Redesigning a helical minibinder against a bAvd-like protein

A glutamate stands out on this target: an acidic side chain on a helical surface that also offers greasy patches, met by two separate arginines of the starting binder. The target is a bAvd-like domain-containing protein, and the binder is an 80-residue minibinder.

Target sequence: MKNDYPLYVKWIDVSIWIFGRTERFPKNLRYSLAQKMDNICLDILELIVQTIYSSSKREYLNKINLKLDVLRTLIQMAYKMKLLAENQYQYISRELLESGKMVGGWLKSA

Starting binder sequence: MELTEEERKARIRERIAVIEYFISNLSGWIKEDKAKLKAILASRSRDSRRRAKETAEKIRGLKKIKRMLVARKRRLEAKL

Co-folded model of the target and the binder:
């Protein structure tokens, strides 16, 4: 069942990748920018599970879109602060775009 | 609209149930990946070092997700 939801599987992997980056942020950003990014990853994971098992999926999917927008902004900030290399920024930006497309597809069937 | 105290607690309990379900899944996935790591190390294949490193990194990430969810559960329980 859980493996039948591509967004669920993808977001586990995206979260792990993001954690690998935020663990290496300077110590002064660890309890601000890094923590916020990590928590948004968990917010989205929780919302995906709620979407899977709720009959009222649209509310949760809309919340996921909002969280993706915030995370996209934080990723741009991390890149501007030189915390991500260009290839890392391009990779995660593409992953966030793909995740948004999956949410959009789910919204059409919801 | 403001929630009644009972409605507020019900929503918190629902969220805790979602988190508990997720923690259970993570525990199973971690167990599966630990078994996978043992098999990779036992295989002695040409690329076993790379595959073992990738699997170990995944286990570490899954464990972090689990720890953060346990902490969220604790904070939600305190609000009941």
């Amino acid at each position: 069942m859980k493996n039948d939801y591509p967004l669920y599987v993808k977001w586990i992997d995206v979260s792990i990748w993001i954690f690998g980056r935020t663990e290496r942020f300077p110590k002064n950003l660890r309890y601000s920018l890094a923590q916020k990014m990590d928590n948004i990853c968990l917010d989205i994971l929780e919302l995906i599970v709620q979407t899977i098992y709720s009959s009222s999926k649209r509310e949760y999917l809309n919340k996921i879109n909002l969280k993706l927008d915030v995370l996209r902004t934080l990723i741009q900030m991390a890149y501007k602060m030189k915390l991500l290399a260009e290839n890392q920024y391009q990779y995660i930006s593409r992953e966030l775009l793909e995740s948004g497309k999956m949410v959009g597809g789910w919204l059409k069937s919801a | 609209m403001e929630l009644t105290e009972e409605e507020r607690k019900a929503r918190i309990r629902e969220r805790i149930a979602v988190i508990e379900y997720f923690i259970s899944n993570l525990s199973g996935w971690i167990k599966e990946d630990k078994a996978k790591l043992k098999a990779i190390l036992a295989s002695r294949s040409r690329d076993s070092r790379r595959r073992a490193k990738e699997t170990a990194e995944k286990i570490r990430g899954l464990k972090k997700i689990k720890r953060m969810l346990v902490a969220r559960k604790r904070r939600l329980e305190a609000k009941l």

That glutamate is the target's Glu46. The binder's Arg15, on its first helix, and Arg72, on its second, both formed salt bridges with it. Around them, the binder's Phe22, Ile65, Met68 and Leu69 covered target residues such as Tyr8, Phe19, Leu42 and Leu45. Further along the second helix, the binder's Arg60 paired with the target's Glu23 and Lys64 with Asp38.

Each mutant below was compared with the baseline, the best design so far. The structures and the changes in binding are all a model's predictions; none of them was observed in an experiment.

1. Here is the call for F22Y/R60H/R72M: predicted binding was down sharply, so the baseline stayed as it was. The model no longer settled on a trustworthy arrangement of the two proteins. In the baseline, the binder's Phe22 lay against the target's Tyr8, Ile12, Leu45 and Val49, Arg60 paired with Glu23, and Arg72 paired with Asp43 and Glu46. Losing positive charge beside those acids probably hurt, but the three mutations were not separated.

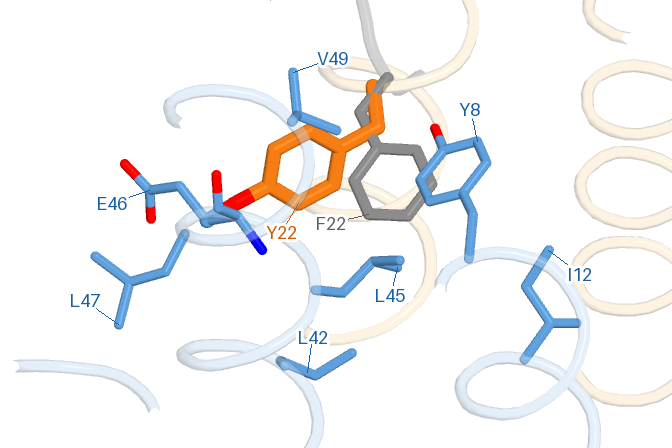
Close-up of F22Y on the binder, with the old side chain in gray, the new one in orange and target residues in blue, including Tyr8, Ile12, Leu45 and Val49. Throughout, dashed lines are the polar contacts of just the one model drawn; the text follows the consensus of the predictions, so the two can differ.

2. With I19Q/M68W/L69F in place, predicted binding fell by a large margin, and the baseline was kept. The binder's Ile19 had rested against the target's Glu46, Met68 against Asp38 and Leu42, and Leu69 against Leu42. No reliable placement remained for the replacements. Two larger aromatic rings around Leu42 may have been too bulky, though the polar glutamine could equally have contributed.

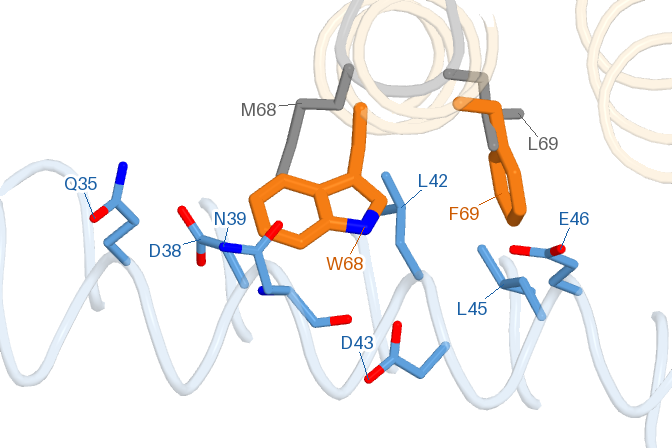
Close-up of M68W and L69F laid onto the earlier design's pose, near the target's Asp38, Leu42, Leu45 and Glu46.

3. The Y21W/R60Y/R72K variant of the binder was predicted to engage the target far less strongly than the baseline did, and was set aside. The binder's Tyr21 had touched the target's Val49 and Tyr53, with a hydrogen bond to Tyr53. Arg72 had also reached the backbone of Asn39 with a hydrogen bond. Lysine kept the positive charge at position 72, so charge loss there cannot be the explanation; R60Y did remove a charge facing Glu23. The model gave no dependable contacts for the mutant.

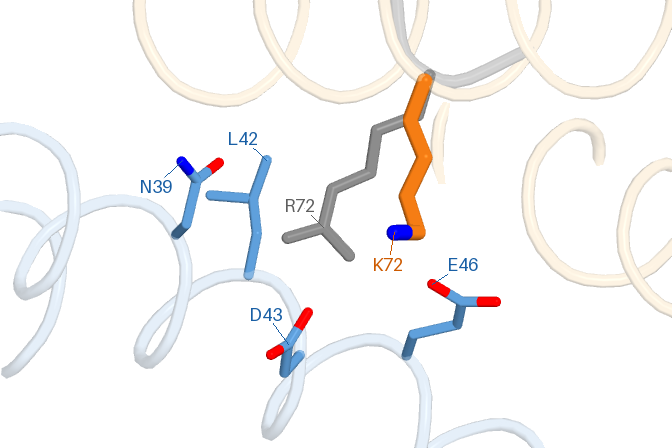
Close-up of R72K laid onto the earlier design's pose, with the target's Asn39, Leu42, Asp43 and Glu46.

4. In silico, V18I/L69Q/R72L should lower affinity for the target considerably, and the baseline was unchanged. The binder's Val18 had sat against the target's Val49 and Gln50, and Leu69 against Leu42. The mutant's binding arrangement was too uncertain to read. Two changes ran against the local chemistry: a polar side chain facing Leu42, and a neutral one facing Asp43 and Glu46. Either could have mattered.

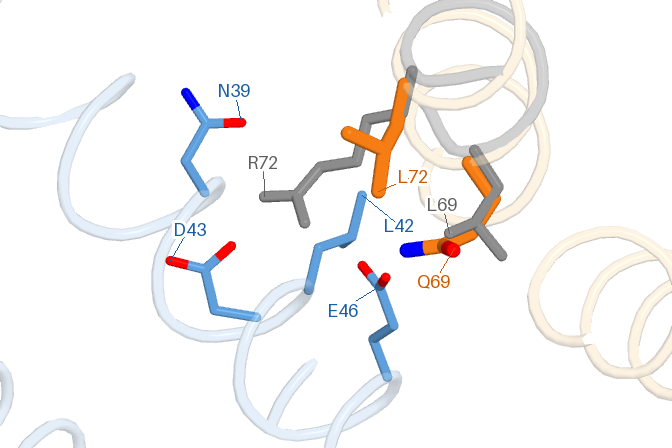
Close-up of R72L and L69Q laid onto the earlier design's pose, with the target's Asn39, Leu42, Asp43 and Glu46.

5. Computed R60L vs. the baseline; the predicted outcome was negative for binding, a plain loss, and arginine stayed. This was a single mutation, so the effect belongs to position 60. The binder's Arg60 had formed a salt bridge with the target's Glu23. Leucine carries no charge to answer that acid, which likely explains the drop, although the mutant's own pose was unclear.

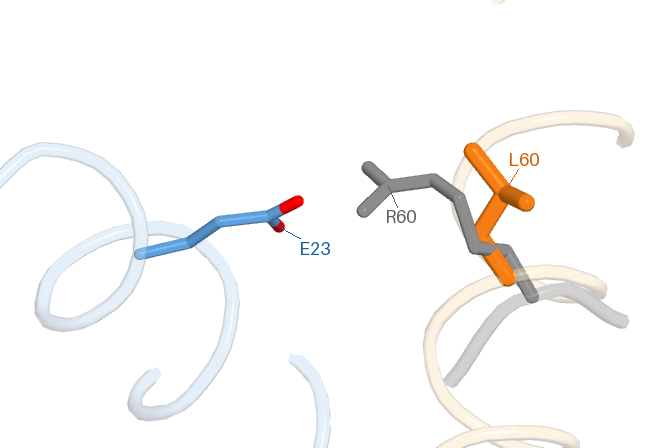
Close-up of R60L on the binder, facing the target's Glu23.

6. Under V18L/W29L/R44S, predicted affinity for the target went up by a large margin, and all three mutations were carried into a new baseline. The binder's Leu18 now lay against the target's Gln50 and Tyr53 instead of Val49 and Gln50. Leu29 only grazed Ile12, where Trp29 had covered Lys2, Tyr8 and Ile12. Position 44, in a loop, had no steady contact before or after. The contacts don't show where the gain came from, and the mutations were not tested apart.

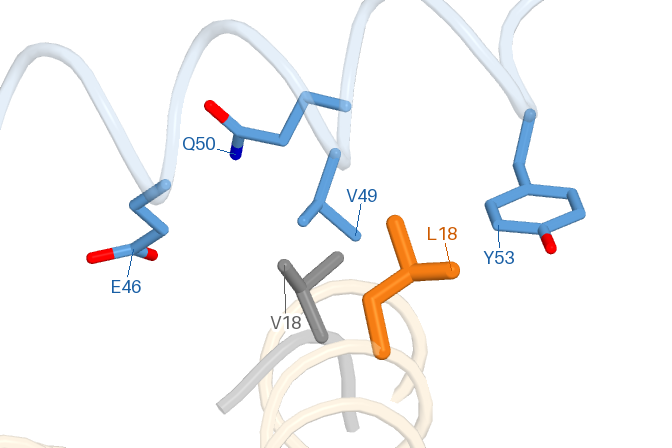
Close-up of V18L on the binder, with the target's Glu46, Val49, Gln50 and Tyr53.

7. Here is the call for E57P: predicted binding was flat, so the baseline kept its glutamate. Both side chains merely brushed the target's Ile16. Elsewhere, the binder's Lys58 lost its salt bridge with the target's Asp13. Proline often disturbs helices, but no cost appeared here, which suggests that neither Glu57 nor the Lys58 pairing was carrying much of the predicted binding.

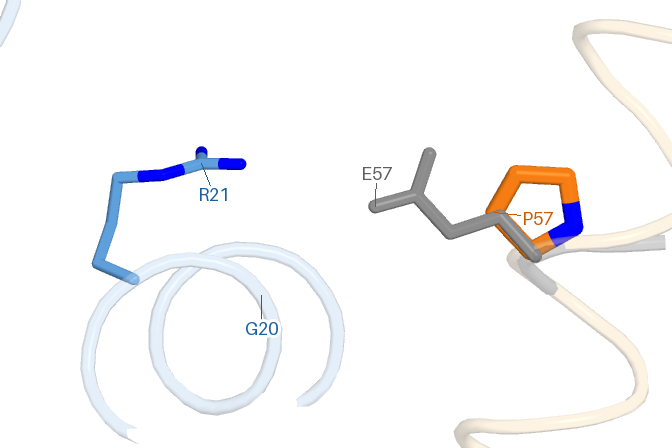
Close-up of E57P on the binder, with the target's Gly20 and Arg21.

8. With M68W in place, predicted binding fell, and methionine was retained. The binder had shifted on the target. Met68 had touched Asp38, Asn39 and Leu42; Trp68 met Leu42, Leu45 and Glu46. Phe22 and Leu18 gained contact with Ile52, but Arg15 lost its salt bridge with Glu46 and Ile19 lost its contact there. The bulk of tryptophan probably forced a poorer overall fit.

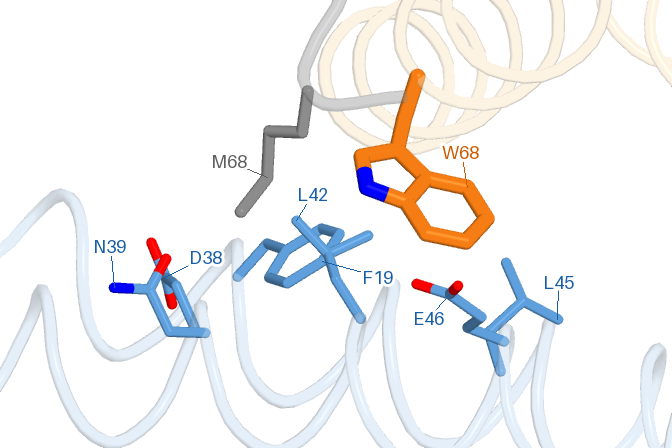
Close-up of M68W on the binder, with the target's Phe19, Asp38, Leu42, Leu45 and Glu46.

9. The K64D variant of the binder was predicted to engage the target far less strongly than the baseline did, and lysine stayed. The binder's Lys64 had lain against the target's Phe19 and paired with Asp38. Aspartate reverses the charge, putting an acid where the target already has one. Repulsion is the likely reason, and the model found no convincing pose for the mutant.

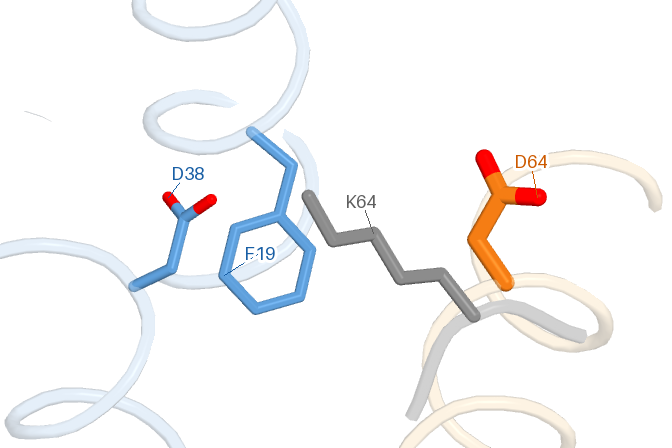
Close-up of K64D on the binder, with the target's Phe19 and Asp38.

10. In silico, L29I should lower affinity for the target, so Leu29 was kept. The leucine's slight contact with the target's Ile12 disappeared, as did the salt bridge between the binder's Lys58 and Asp13. That same salt bridge had vanished in E57P without a predicted cost, so it is a weak explanation. Leucine and isoleucine are alike in size and polarity, and the contacts leave the drop largely unexplained.

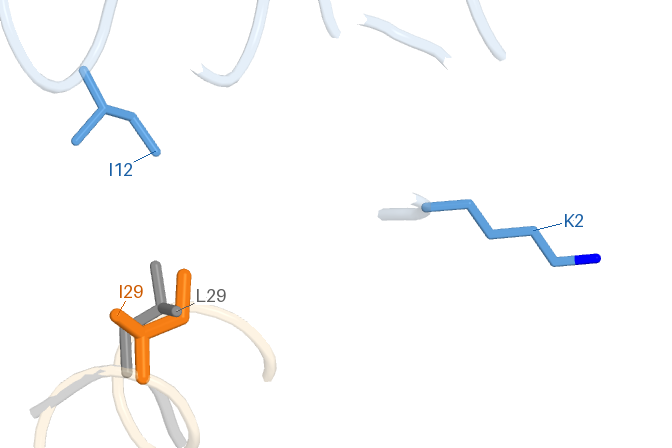
Close-up of L29I on the binder, with the target's Lys2 and Ile12.

11. Computed G61V vs. the baseline; the predicted outcome was strongly negative for binding, and glycine remained. The binder's Gly61 lightly touched the target's Ile16 and Phe19. Valine adds bulk at this close approach, and probably pushed the surfaces apart. No well-defined arrangement was left to compare.

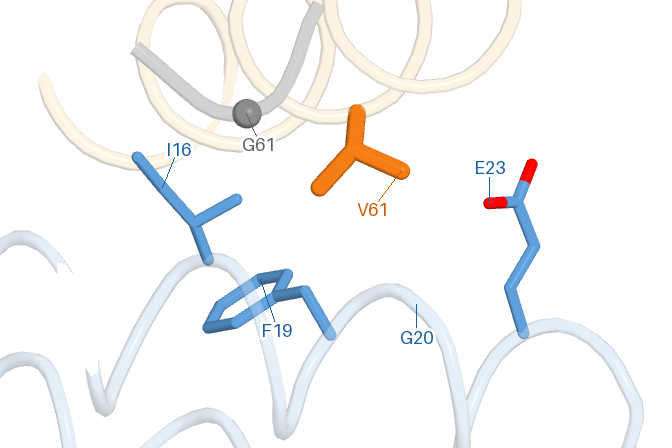
Close-up of G61V on the binder, with the target's Ile16, Phe19, Gly20 and Glu23.

12. Under R15E, predicted affinity for the target went down, and the baseline kept its arginine. The binder's Arg15 had both touched Glu46 and formed a salt bridge with it. Glu15 instead set a negative charge near another negative charge, so repulsion likely accounts for the loss. The binder's Leu69 and Arg72 moved into contact with Glu46, but this did not make up the difference.

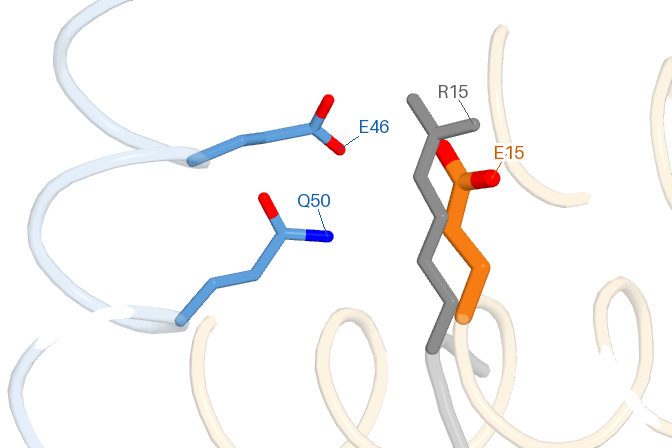
Close-up of R15E on the binder, with the target's Glu46 and Gln50.

13. Here is the call for L62V: predicted binding was up, a plain gain, and Val62 joined the baseline. The binder's Leu62 had rested against the target's Ile16, while the smaller valine only skimmed Ile12 and Ile16. Asn25 lost its hydrogen bond to Tyr8, and Lys58 again lost its salt bridge with Asp13. On contacts alone this looks like a loss, so they don't explain the improvement.

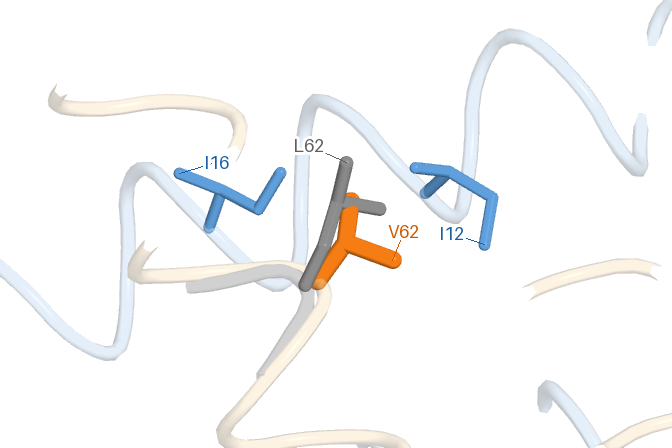
Close-up of L62V on the binder, with the target's Ile12 and Ile16.

14. With R15K/I65V/R72I in place, predicted binding fell heavily, and none of the three was kept. The binder's Arg15 and Arg72 had both paired with Glu46, and Arg72 with Asp43 too; Ile65 had lain against Phe19 and Leu45. R15K preserved the charge, but R72I removed one beside two acids, a plausible cause. The mutations were not separated, and the resulting pose was unreliable.

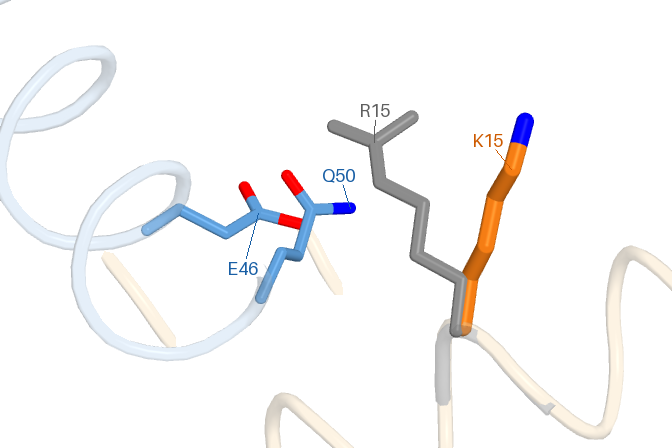
Close-up of R15K laid onto the earlier design's pose, with the target's Glu46 and Gln50.

15. The Y21V/F22L/L69V variant of the binder was predicted to engage the target about as strongly as the baseline did, so the baseline was left alone. Val21 kept contact with Tyr53 but lost Met1 and the hydrogen bond. Leu22 held the same contacts as Phe22, with Tyr8, Leu45 and Val49, while Val69 hardly reached Leu42. Lys64 switched its salt bridge from Asp38 to Glu23, Arg60 lost its own with Glu23, and Lys58 regained Asp13. These gains and losses may have balanced out.

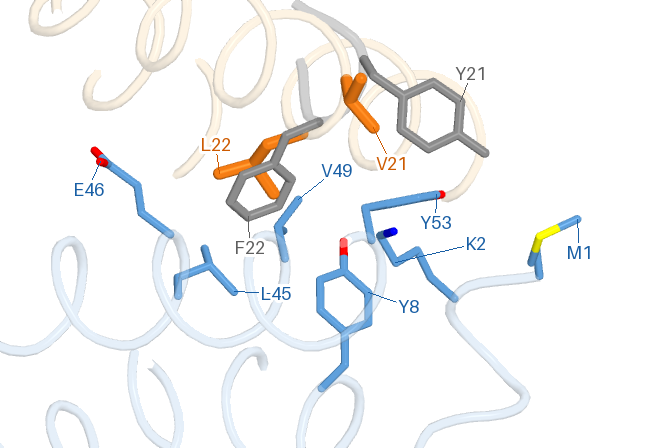
Close-up of F22L and Y21V on the binder, with the target's Met1, Tyr8, Leu45, Val49 and Tyr53.

16. In silico, G61Y should lower affinity for the target greatly, and Gly61 stayed. Glycine had made only light contact with the target's Ile16 and Phe19. Tyrosine is far larger, and crowding is the likely problem, as it may have been with valine. The model could not place the mutant with any certainty.

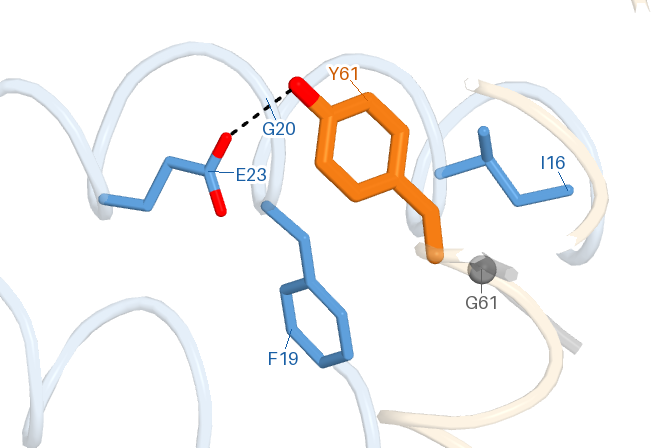
Close-up of G61Y on the binder, with the target's Ile16, Phe19, Gly20 and Glu23.

The best design overall was the starting binder carrying V18L/W29L/R44S and L62V, with predicted binding far stronger than at the start.

Final binder sequence: MELTEEERKARIRERIALIEYFISNLSGLIKEDKAKLKAILASSSRDSRRRAKETAEKIRGVKKIKRMLVARKRRLEAKL

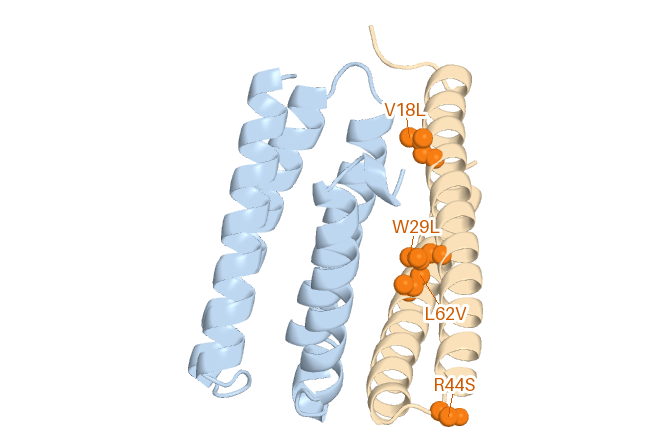
The whole final complex, with the target in pale blue, the binder in pale orange and the side chains that differ from the start shown as orange spheres.

What this target wants from a binder, as far as the predictions go, is positive charge facing its acids and well-sized greasy side chains between them. The clearest charge evidence comes from single mutations: they favor a basic residue at position 15 over an acidic one near Glu46, lysine over aspartate at 64 near Asp38, and arginine over leucine at 60 near Glu23. Arginine at 72, facing Asp43 and Glu46, also looks worth keeping. Methionine, lysine, leucine and isoleucine there all appeared in much weaker mutants, but always alongside other mutations.

Position 61 favors glycine; both larger side chains tried were predicted to be severely harmful. Position 68 favors methionine over tryptophan. Position 62 favors valine over leucine, and position 29 favors leucine over isoleucine, though the contacts explain neither preference well. Leucine at 18 belongs to a successful group, without proof of its own share.

Positions 21, 22 and 69 seem to accept smaller greasy side chains when changed together, so their exact shape may matter less. The predictions favor avoiding acids next to the target's acids, added bulk at 61 and tryptophan at 68. They also caution against counting contacts: two steps forward came with some contacts lost.